# A minibinder on the surface of ATP:cob(I)alamin adenosyltransferase

The surface covered in this study is a patch of short helices and adjoining loops, where nonpolar side chains lie among charged residues and exposed backbone groups. It belongs to an ATP:cob(I)alamin adenosyltransferase from the Terrabacteria group, and a 91-residue minibinder meets it mainly with its third and fourth helices and the loop between them. Nothing here is measured by experiment; structures and binding effects are computational predictions.

Target sequence: MTTTTPATYVRTVQTMTYAAGRAAVDAALERAAEIGIAVNVAVTDPSGALLAFARMDGAPLLSSGIAQDKAWTVSAFNGIATHEFFGLIEDEPALREGIVHRDRLVVFGGGVPVRVDGVLVGAVGVSGGSAEQDREIAEAGAAAVATPD

Starting binder: GDEEILDEVEEILKNPFLTDEDREELLDKEQELIDRLEKKIKEKGGSESRKKALEFLKKFLKNFKTNFKHGTLNEDGFEMMYYMLEIELAR

The predicted pose of the binder on its target:
């Protein structure tokens, strides 16, 4: 009797701890204060689930959801930063038309991956300033946890 | 051909819960489609936007494979990669 390898239903994953998520939030908030703007900061695990979140006093309420969706988008695209995705779709009208139907998708800057030794362990999303400011703040948050590949 | 492989990817993506075997098959088939797109661009030339899309798709699939290896693969992106490949292969 021959057998085949059964499907694997359980997998071990590496993910950012809550403590690391808080460190990423704190570093992002520090950068936002240095720039002089009020933002929302969201940190998610690799699945896109929220780990840590902060809203600075005066940060726009609508940006709360946007920060979370930026972090989620990074996870959904397996570590593509939201500013990298924007660069692609601005030159591809047919692709842009197709993806606008996706829930939660954010394709402008402010969402960045967190990688430790090449492993995607989460993402940081920031909203409240310009896309470039949001990106800079998100990168500062990610840098508190990330290690180079 | 291209259409046959695209149809096979679409059929796998209809499943509400993908196994690791399904994920591996998707990665293989999407790699094949990217290779076919690259061959078309090398043989017939391509616009800057088509070449840019190819480079993005390569990076996208590389991230998928890396995350699969580490058990952190998010499946939501497979449908988007399929859509991008369908568009670029038809050009």
């Amino acid at each position: 009797m021959t057998t085949t390898t059964p499907a694997t239903y359980v997998r071990t994953v590496q993910t950012m701890t809550y403590a690391a998520g808080r460190a990423a939030v704190d570093a992002a908030l520090e950068r936002a204060a240095e720039i002089g703007i009020a933002v929302n900061v969201a940190v998610t695990d690799p699945s896109g689930a929220l780990l840590a979140f902060a809203r600075m006093d005066g940060a726009p309420l609508l940006s709360s959801g946007i920060a979370q969706d930026k972090a989620w988008t990074v996870s959904a695209f397996n570590g593509i930063a939201t500013h990298e995705f924007f660069g692609l779709i601005e030159d591809e009208p047919a692709l842009r038309e197709g993806i606008v139907h996706r829930d939660r998708l954010v394709v402008f800057g402010g969402g960045v991956p967190v990688r430790v030794d090449g492993v995607l362990v989460g993402a940081v999303g920031v909203s409240g300033g310009s896309a470039e400011q949001d990106r800079e703040i998100a990168e500062a948050g990610a840098a508190a946890v990330a290690t180079p590949d | 051909g291209d259409e046959e492989i695209l149809d096979e990817v679409e059929e796998i993506l209809k499943n509400p819960f993908l196994t690791d075997e399904d994920r591996e098959e998707l990665l293989d088939k999407e790699q094949e489609l990217i290779d076919r797109l690259e061959k078309k661009i090398k043989e017939k030339g391509g616009s800057e936007s088509r070449k840019k899309a190819l480079e993005f798709l390569k990076k996208f699939l590389k991230n998928f494979k890396t995350n699969f290896k580490h058990g952190t693969l998010n499946e939501d992106g497979f449908e988007m990669m399929y859509y991008m490949l369908e568009i670029e292969l038809a050009r």

Every swap is in the binder. Each mutant is made from, and compared with, the running best, which at first is the starting design.

## The connecting loop and its flanking helices

The first mutant combines Glu21Ile and Asn74Asp. Glu21 grazes target Thr8, while Asn74 rests on target Ser75 and hydrogen-bonds to its backbone and to target Asn78. The pair is predicted to impair binding. No reliable bound arrangement emerges; a new charge beside the target's backbone may be costly, but either swap could be responsible.

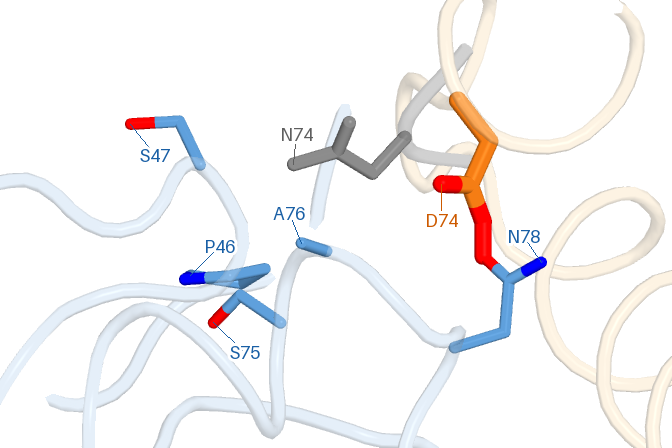
Asn74Asp, with the old side chain in gray, the new one in orange, and target residues including Ser75 and Asn78 in blue. These views use one predicted model apiece and draw its polar contacts as dashes; the text follows the consensus of the predictions, so the two can differ.

Phe68Tyr comes with Met84Trp. The backbone of Phe68 hydrogen-bonds to target Arg11, and Met84 lies against target Leu95. These swaps are also predicted to impair binding, and the binder's placement becomes uncertain. Tryptophan may be too bulky for a space that suits flexible methionine, although its effect cannot be separated from the tyrosine's.

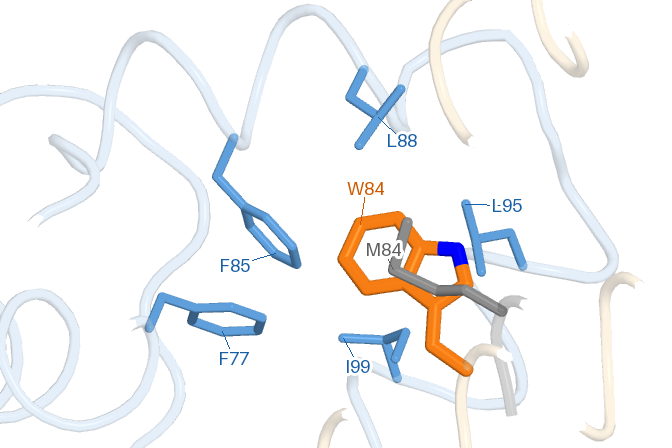
Met84Trp among target Phe77, Phe85, Leu88, Leu95 and Ile99.

Ser49Ala removes a hydroxyl from the third helix, where serine only brushes target Asp91 and Glu92. Predicted binding is essentially unchanged. Alanine brushes the same pair, suggesting that the hydroxyl contributes little in this setting. The starting design remains the running best.

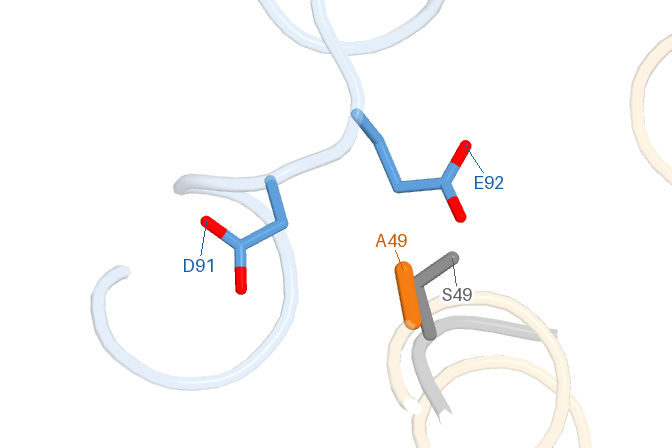
Ser49Ala beside target Asp91 and Glu92.

Met80Ile and Tyr83Glu both alter the fourth helix. Met80 contacts target Phe77, Ile99 and Arg102, and Tyr83 covers target Leu95 and Gly98. Together they are predicted to improve binding greatly, and both enter the running best. Binder Ile80 still touches target Phe77 and Arg102, while Glu83 forms a salt bridge with that arginine. In the loop, binder Asn74 gains hydrogen bonds to the backbone of target Pro46 and Ser47. Charge pairing and a more compact nonpolar side chain may both help, but neither swap can claim the credit alone.

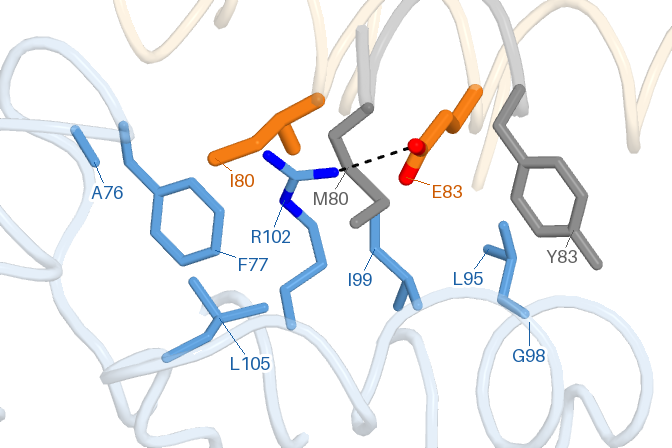
Met80Ile and Tyr83Glu near target Phe77, Leu95, Gly98, Ile99 and Arg102.

Ser49Ala returns on this new background, where the serine hydrogen-bonds to target Glu92. This time it is predicted to impair binding severely. Alanine cannot make that bond, and binder Asn74 also loses its link to target Pro46. The cost of a swap evidently depends on the design around it.

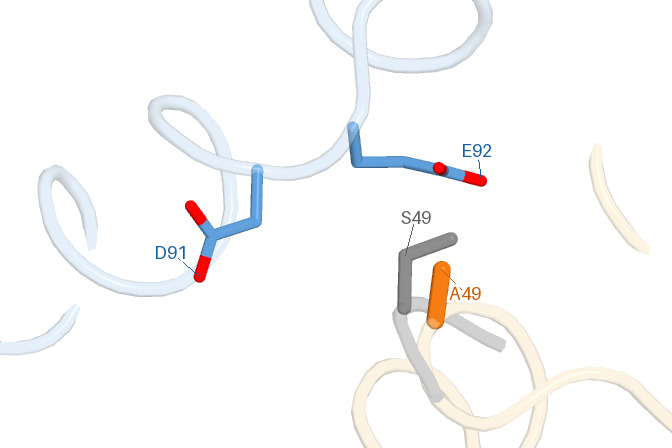
Ser49Ala on the new background, with target Asp91 and Glu92.

## Around target Asn78 and the charged rim

Asn67Leu is paired with Glu83Trp. Asn67 hydrogen-bonds to the backbone and side chain of target Asn78 and touches target Leu120, while Glu83 pairs with target Arg102. The combination is predicted to impair binding greatly, leaving no dependable model of the complex. Neither replacement can reproduce the old polar interactions, a plausible cause, though each one's share is unknown.

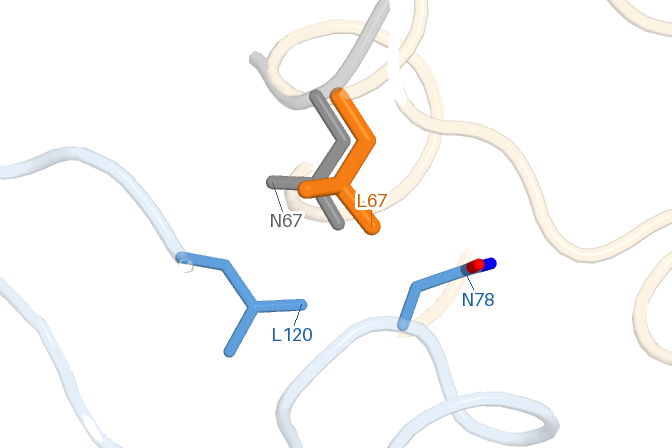
Asn67Leu next to target Asn78 and Leu120.

The next mutant carries Asn63His and Gly77Ile. Asn63 leans on target Asn78 and hydrogen-bonds to its backbone; Gly77, in the fourth helix, lightly touches target Ala76 and Asn78. The swaps are predicted to impair binding sharply. The binder cannot be placed with confidence, so crowding at either position is only a possible explanation.

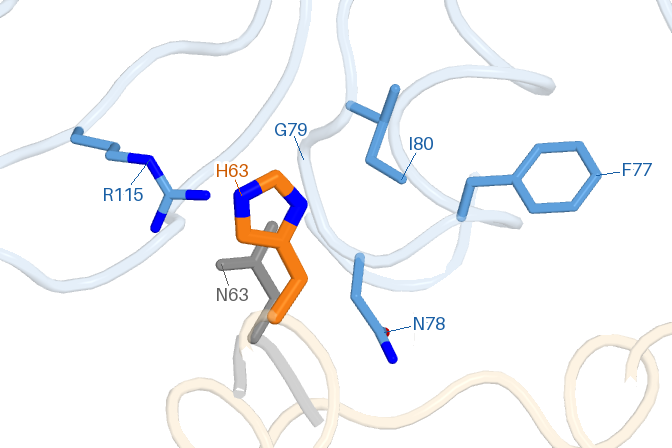
Asn63His near target Phe77, Asn78, Gly79 and Ile80.

Arg23Ala shortens a second-helix residue whose positive charge lies close to that of target Arg11. It is predicted to impair binding greatly. Alanine makes no lasting target contact, and binder Asp20 gains a salt bridge to Arg11, but binder Thr72 leaves target Gln14 and Pro46, and binder Lys52 loses its hydrogen bond to target Gly87. These indirect losses may outweigh the relief from repulsion.

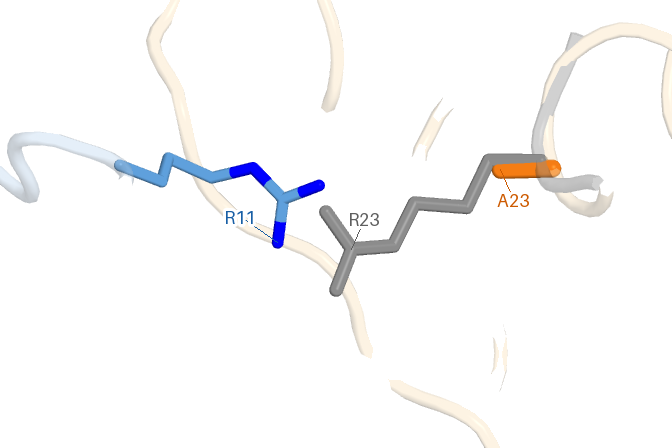
Arg23Ala opposite target Arg11.

Gly77Ser adds a small side chain where glycine just reaches target Ala76 and Asn78. This swap, too, is predicted to impair binding severely. Serine hydrogen-bonds to Asn78 and the backbone of Ala76, yet the binder's loop loses interactions with target Gln14 and Pro46. Making room for serine may displace its neighbours, so new hydrogen bonds need not mean a net gain.

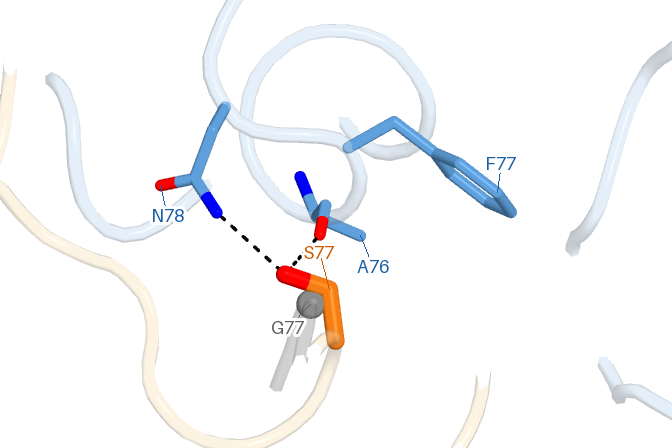
Gly77Ser against target Ala76, Phe77 and Asn78.

Glu88Met replaces a fourth-helix acid that sits near another, target Glu92. The change is predicted to impair binding. Methionine settles against target Glu92 and Leu95, while binder Glu79 loses packing against target Arg102. Less repulsion and added nonpolar contact look favorable, so the contacts do not readily explain the result.

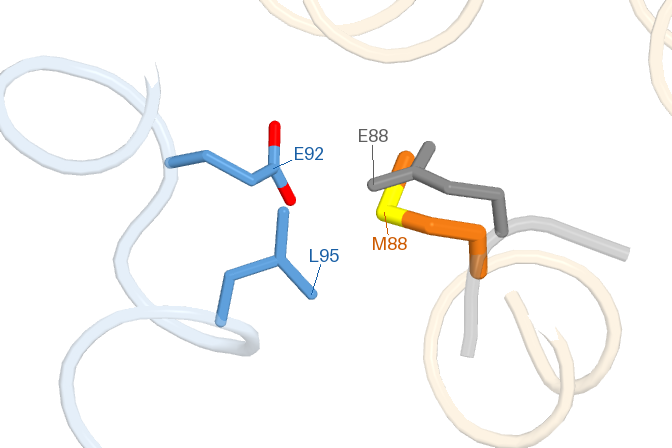
Glu88Met beside target Glu92 and Leu95.

Gly77Val puts a branched side chain at glycine's glancing contact with target Ala76 and Asn78. It is predicted to impair binding greatly, and no convincing bound position is found. Alongside serine and the isoleucine-containing mutant, valine suggests that the helix approaches the target too closely here to admit these side chains, polar or not.

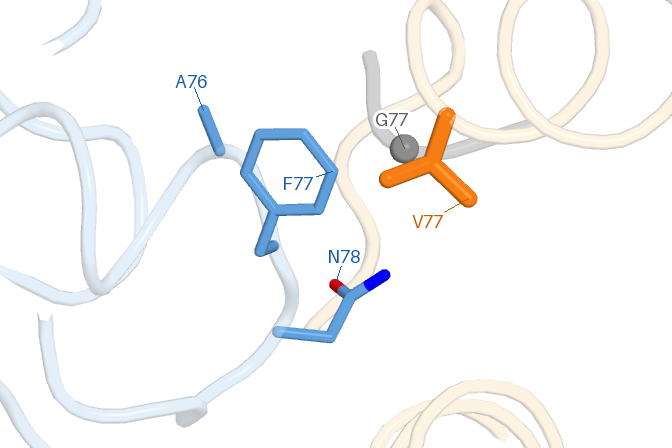
Gly77Val facing target Ala76, Phe77 and Asn78.

## The patch at target Phe77 and the outlying loops

Phe60Ile removes a third-helix ring that rests on target Phe77 and Ile80. Predicted binding stays about level, and the swap is not kept. Isoleucine touches both residues, while binder Phe64 now reaches Phe77 as well. Nonpolar coverage seems to matter more here than aromatic character.

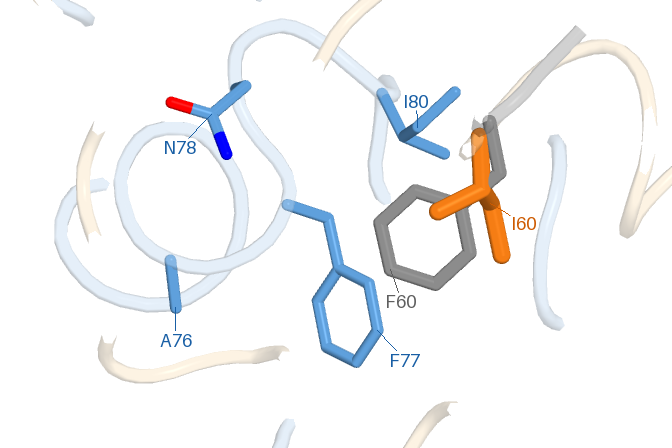
Phe60Ile with target Ala76, Phe77, Asn78 and Ile80.

Ile80Phe enlarges the binder residue lying against target Phe77 and Arg102. The swap is predicted to impair binding. The ring keeps those partners and adds target Phe85 and Ile99, but the binder loses hydrogen bonds to the backbone of target Ser47 and Gly87. Extra bulk may shift the binder enough to cost more than it gains locally.

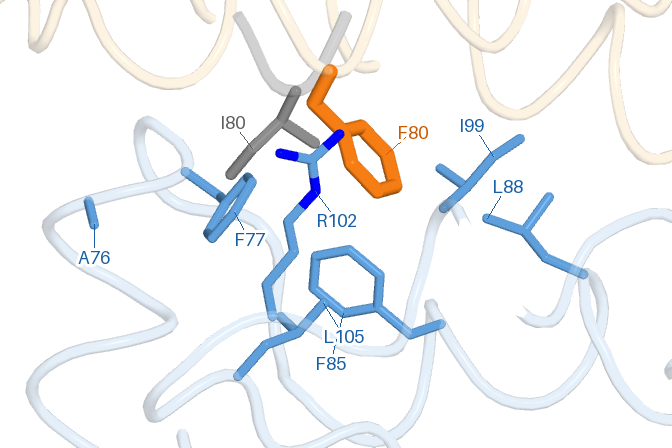
Ile80Phe among target Phe77, Phe85, Ile99 and Arg102.

Arg23Ile revisits the positive charge near target Arg11. It is predicted to improve binding and joins the running best. Isoleucine has no persistent target contact, but Arg11 gains a salt bridge with binder Asp20 and a hydrogen bond with the backbone of binder Leu18. Binder Thr72 gains contact with target Leu120, while binder Ser49 loses its bond to target Glu92. Charge removal cannot be the whole reason, since alanine also removes it; the larger nonpolar side chain may better support the binder's local structure.

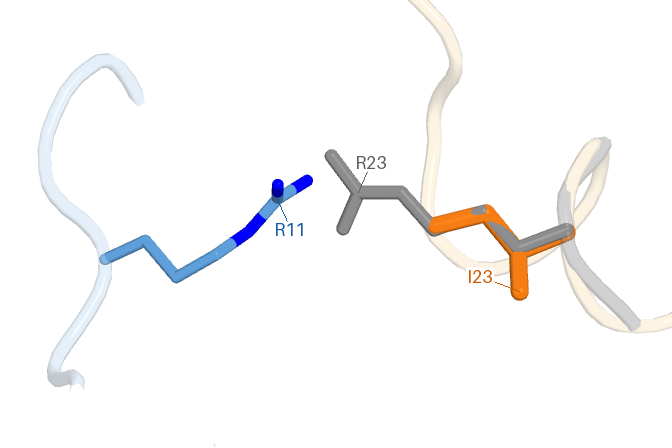
Arg23Ile opposite target Arg11.

Phe64Met exchanges a third-helix ring lying on target Asn78 for a flexible chain. This swap is predicted to improve binding and is carried forward. Methionine keeps the contact, binder Asn74 regains its hydrogen bond to the backbone of target Ser75, and binder Glu79 recovers a salt bridge with target Arg102. A more adaptable side chain may let the surrounding interface settle.

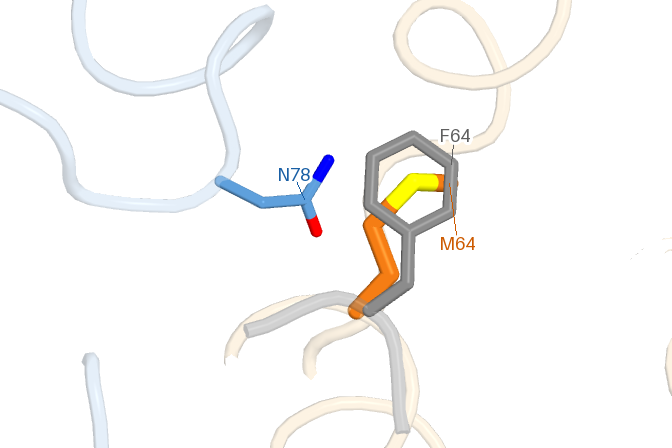
Phe64Met against target Asn78.

Phe60Ile now accompanies Ile80Gly. Phe60 contacts target Phe77 and Ile80, while the binder's own Ile80 meets target Ala76, Phe77 and Arg102. Together the swaps are predicted to impair binding. Ile60 retains the ring's partners, but Gly80 scarcely reaches the target, and binder Glu79 loses its salt bridge. The gap left by glycine is the likelier cause, given that Phe60Ile alone is neutral, albeit on an earlier background.

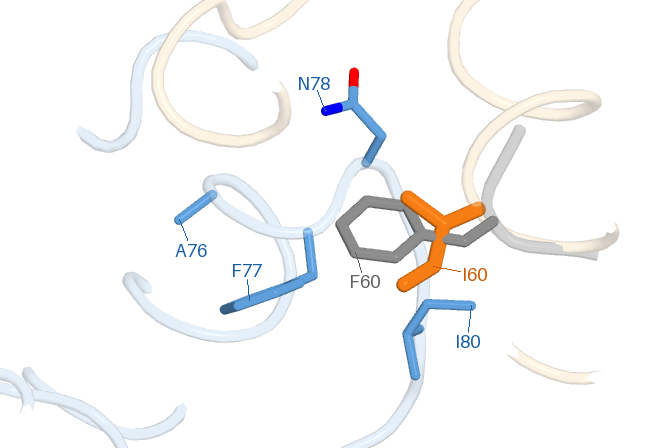
Phe60Ile in the double mutant, near target Phe77 and Ile80.

Thr72Phe is combined with Glu88Ser. In the loop, Thr72 touches target Gln14, Pro46 and Leu120 and hydrogen-bonds to the backbone of Leu120; Glu88 lies near target Glu92. The pair is predicted to impair binding. Phe72 lies on target Val13, Pro46 and Ser47, Ser88 skims target Leu95, and binder His70 and Gly71 lose their backbone hydrogen bonds with target Gln14. The ring may unseat the loop, though Glu88Ser could also contribute.

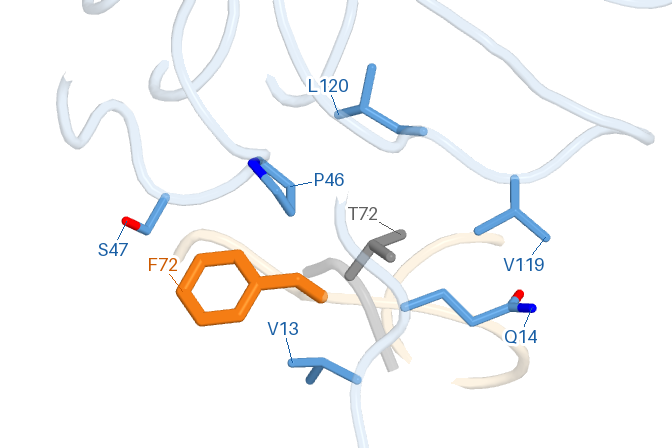
Thr72Phe among target Val13, Gln14, Pro46, Ser47 and Leu120.

Phe60Tyr adds a hydroxyl to the ring covering target Phe77 and Ile80. It is predicted to leave binding much the same and is not retained. Tyrosine keeps both contacts, touches target Asn78 and hydrogen-bonds to the backbone of target Ala76. Binder Phe56 and Ile80 lose contact with target Phe77, which may cancel the gain.

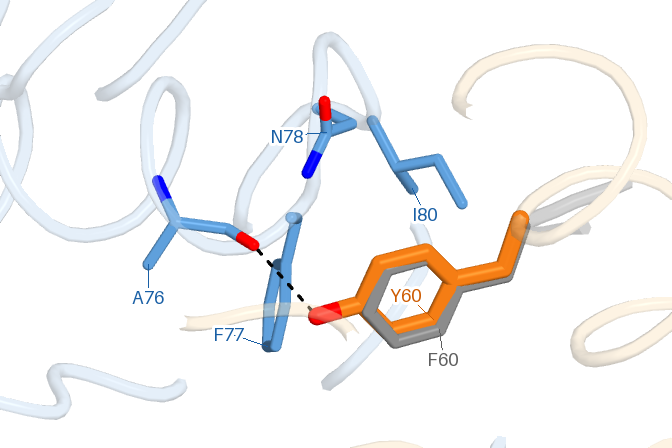
Phe60Tyr beside target Ala76, Phe77, Asn78 and Ile80.

## The interface as a whole

The best design overall carries Arg23Ile, Phe64Met, Met80Ile and Tyr83Glu, which together are predicted to improve binding greatly over the start. Its interface is modelled with confidence.

Final binder: GDEEILDEVEEILKNPFLTDEDIEELLDKEQELIDRLEKKIKEKGGSESRKKALEFLKKFLKNMKTNFKHGTLNEDGFEIMYEMLEIELAR

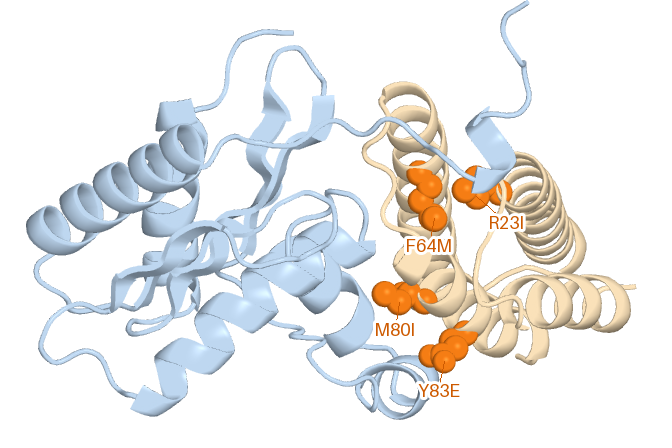
The final complex, with the target in pale blue, the binder in pale orange and side chains that differ from the start as orange spheres.

The predictions favor a nonpolar center in which binder Phe56, Phe60, Ile80, Met84 and Ile87 cover the surface around target Phe77, Phe85 and Leu95. Binder position 60 accepts isoleucine or tyrosine, whereas position 80 seems to prefer isoleucine's moderate size. Methionine is favored over phenylalanine at 64, and isoleucine over arginine or alanine at 23.

Around that center, they favor compact polar side chains that reach the target's backbone, as binder Asn63, Asn67, Thr72 and Asn74 do. The preferred design also matches charges, with binder Glu79 and Glu83 facing target Arg102 and binder Asp20 facing target Arg11. The changes to avoid are adding a side chain at binder Gly77, placing a ring at 80, and assuming that binder Ser49 or Glu88 is dispensable. On this surface, an added local contact often fails to improve predicted binding when interactions elsewhere are lost.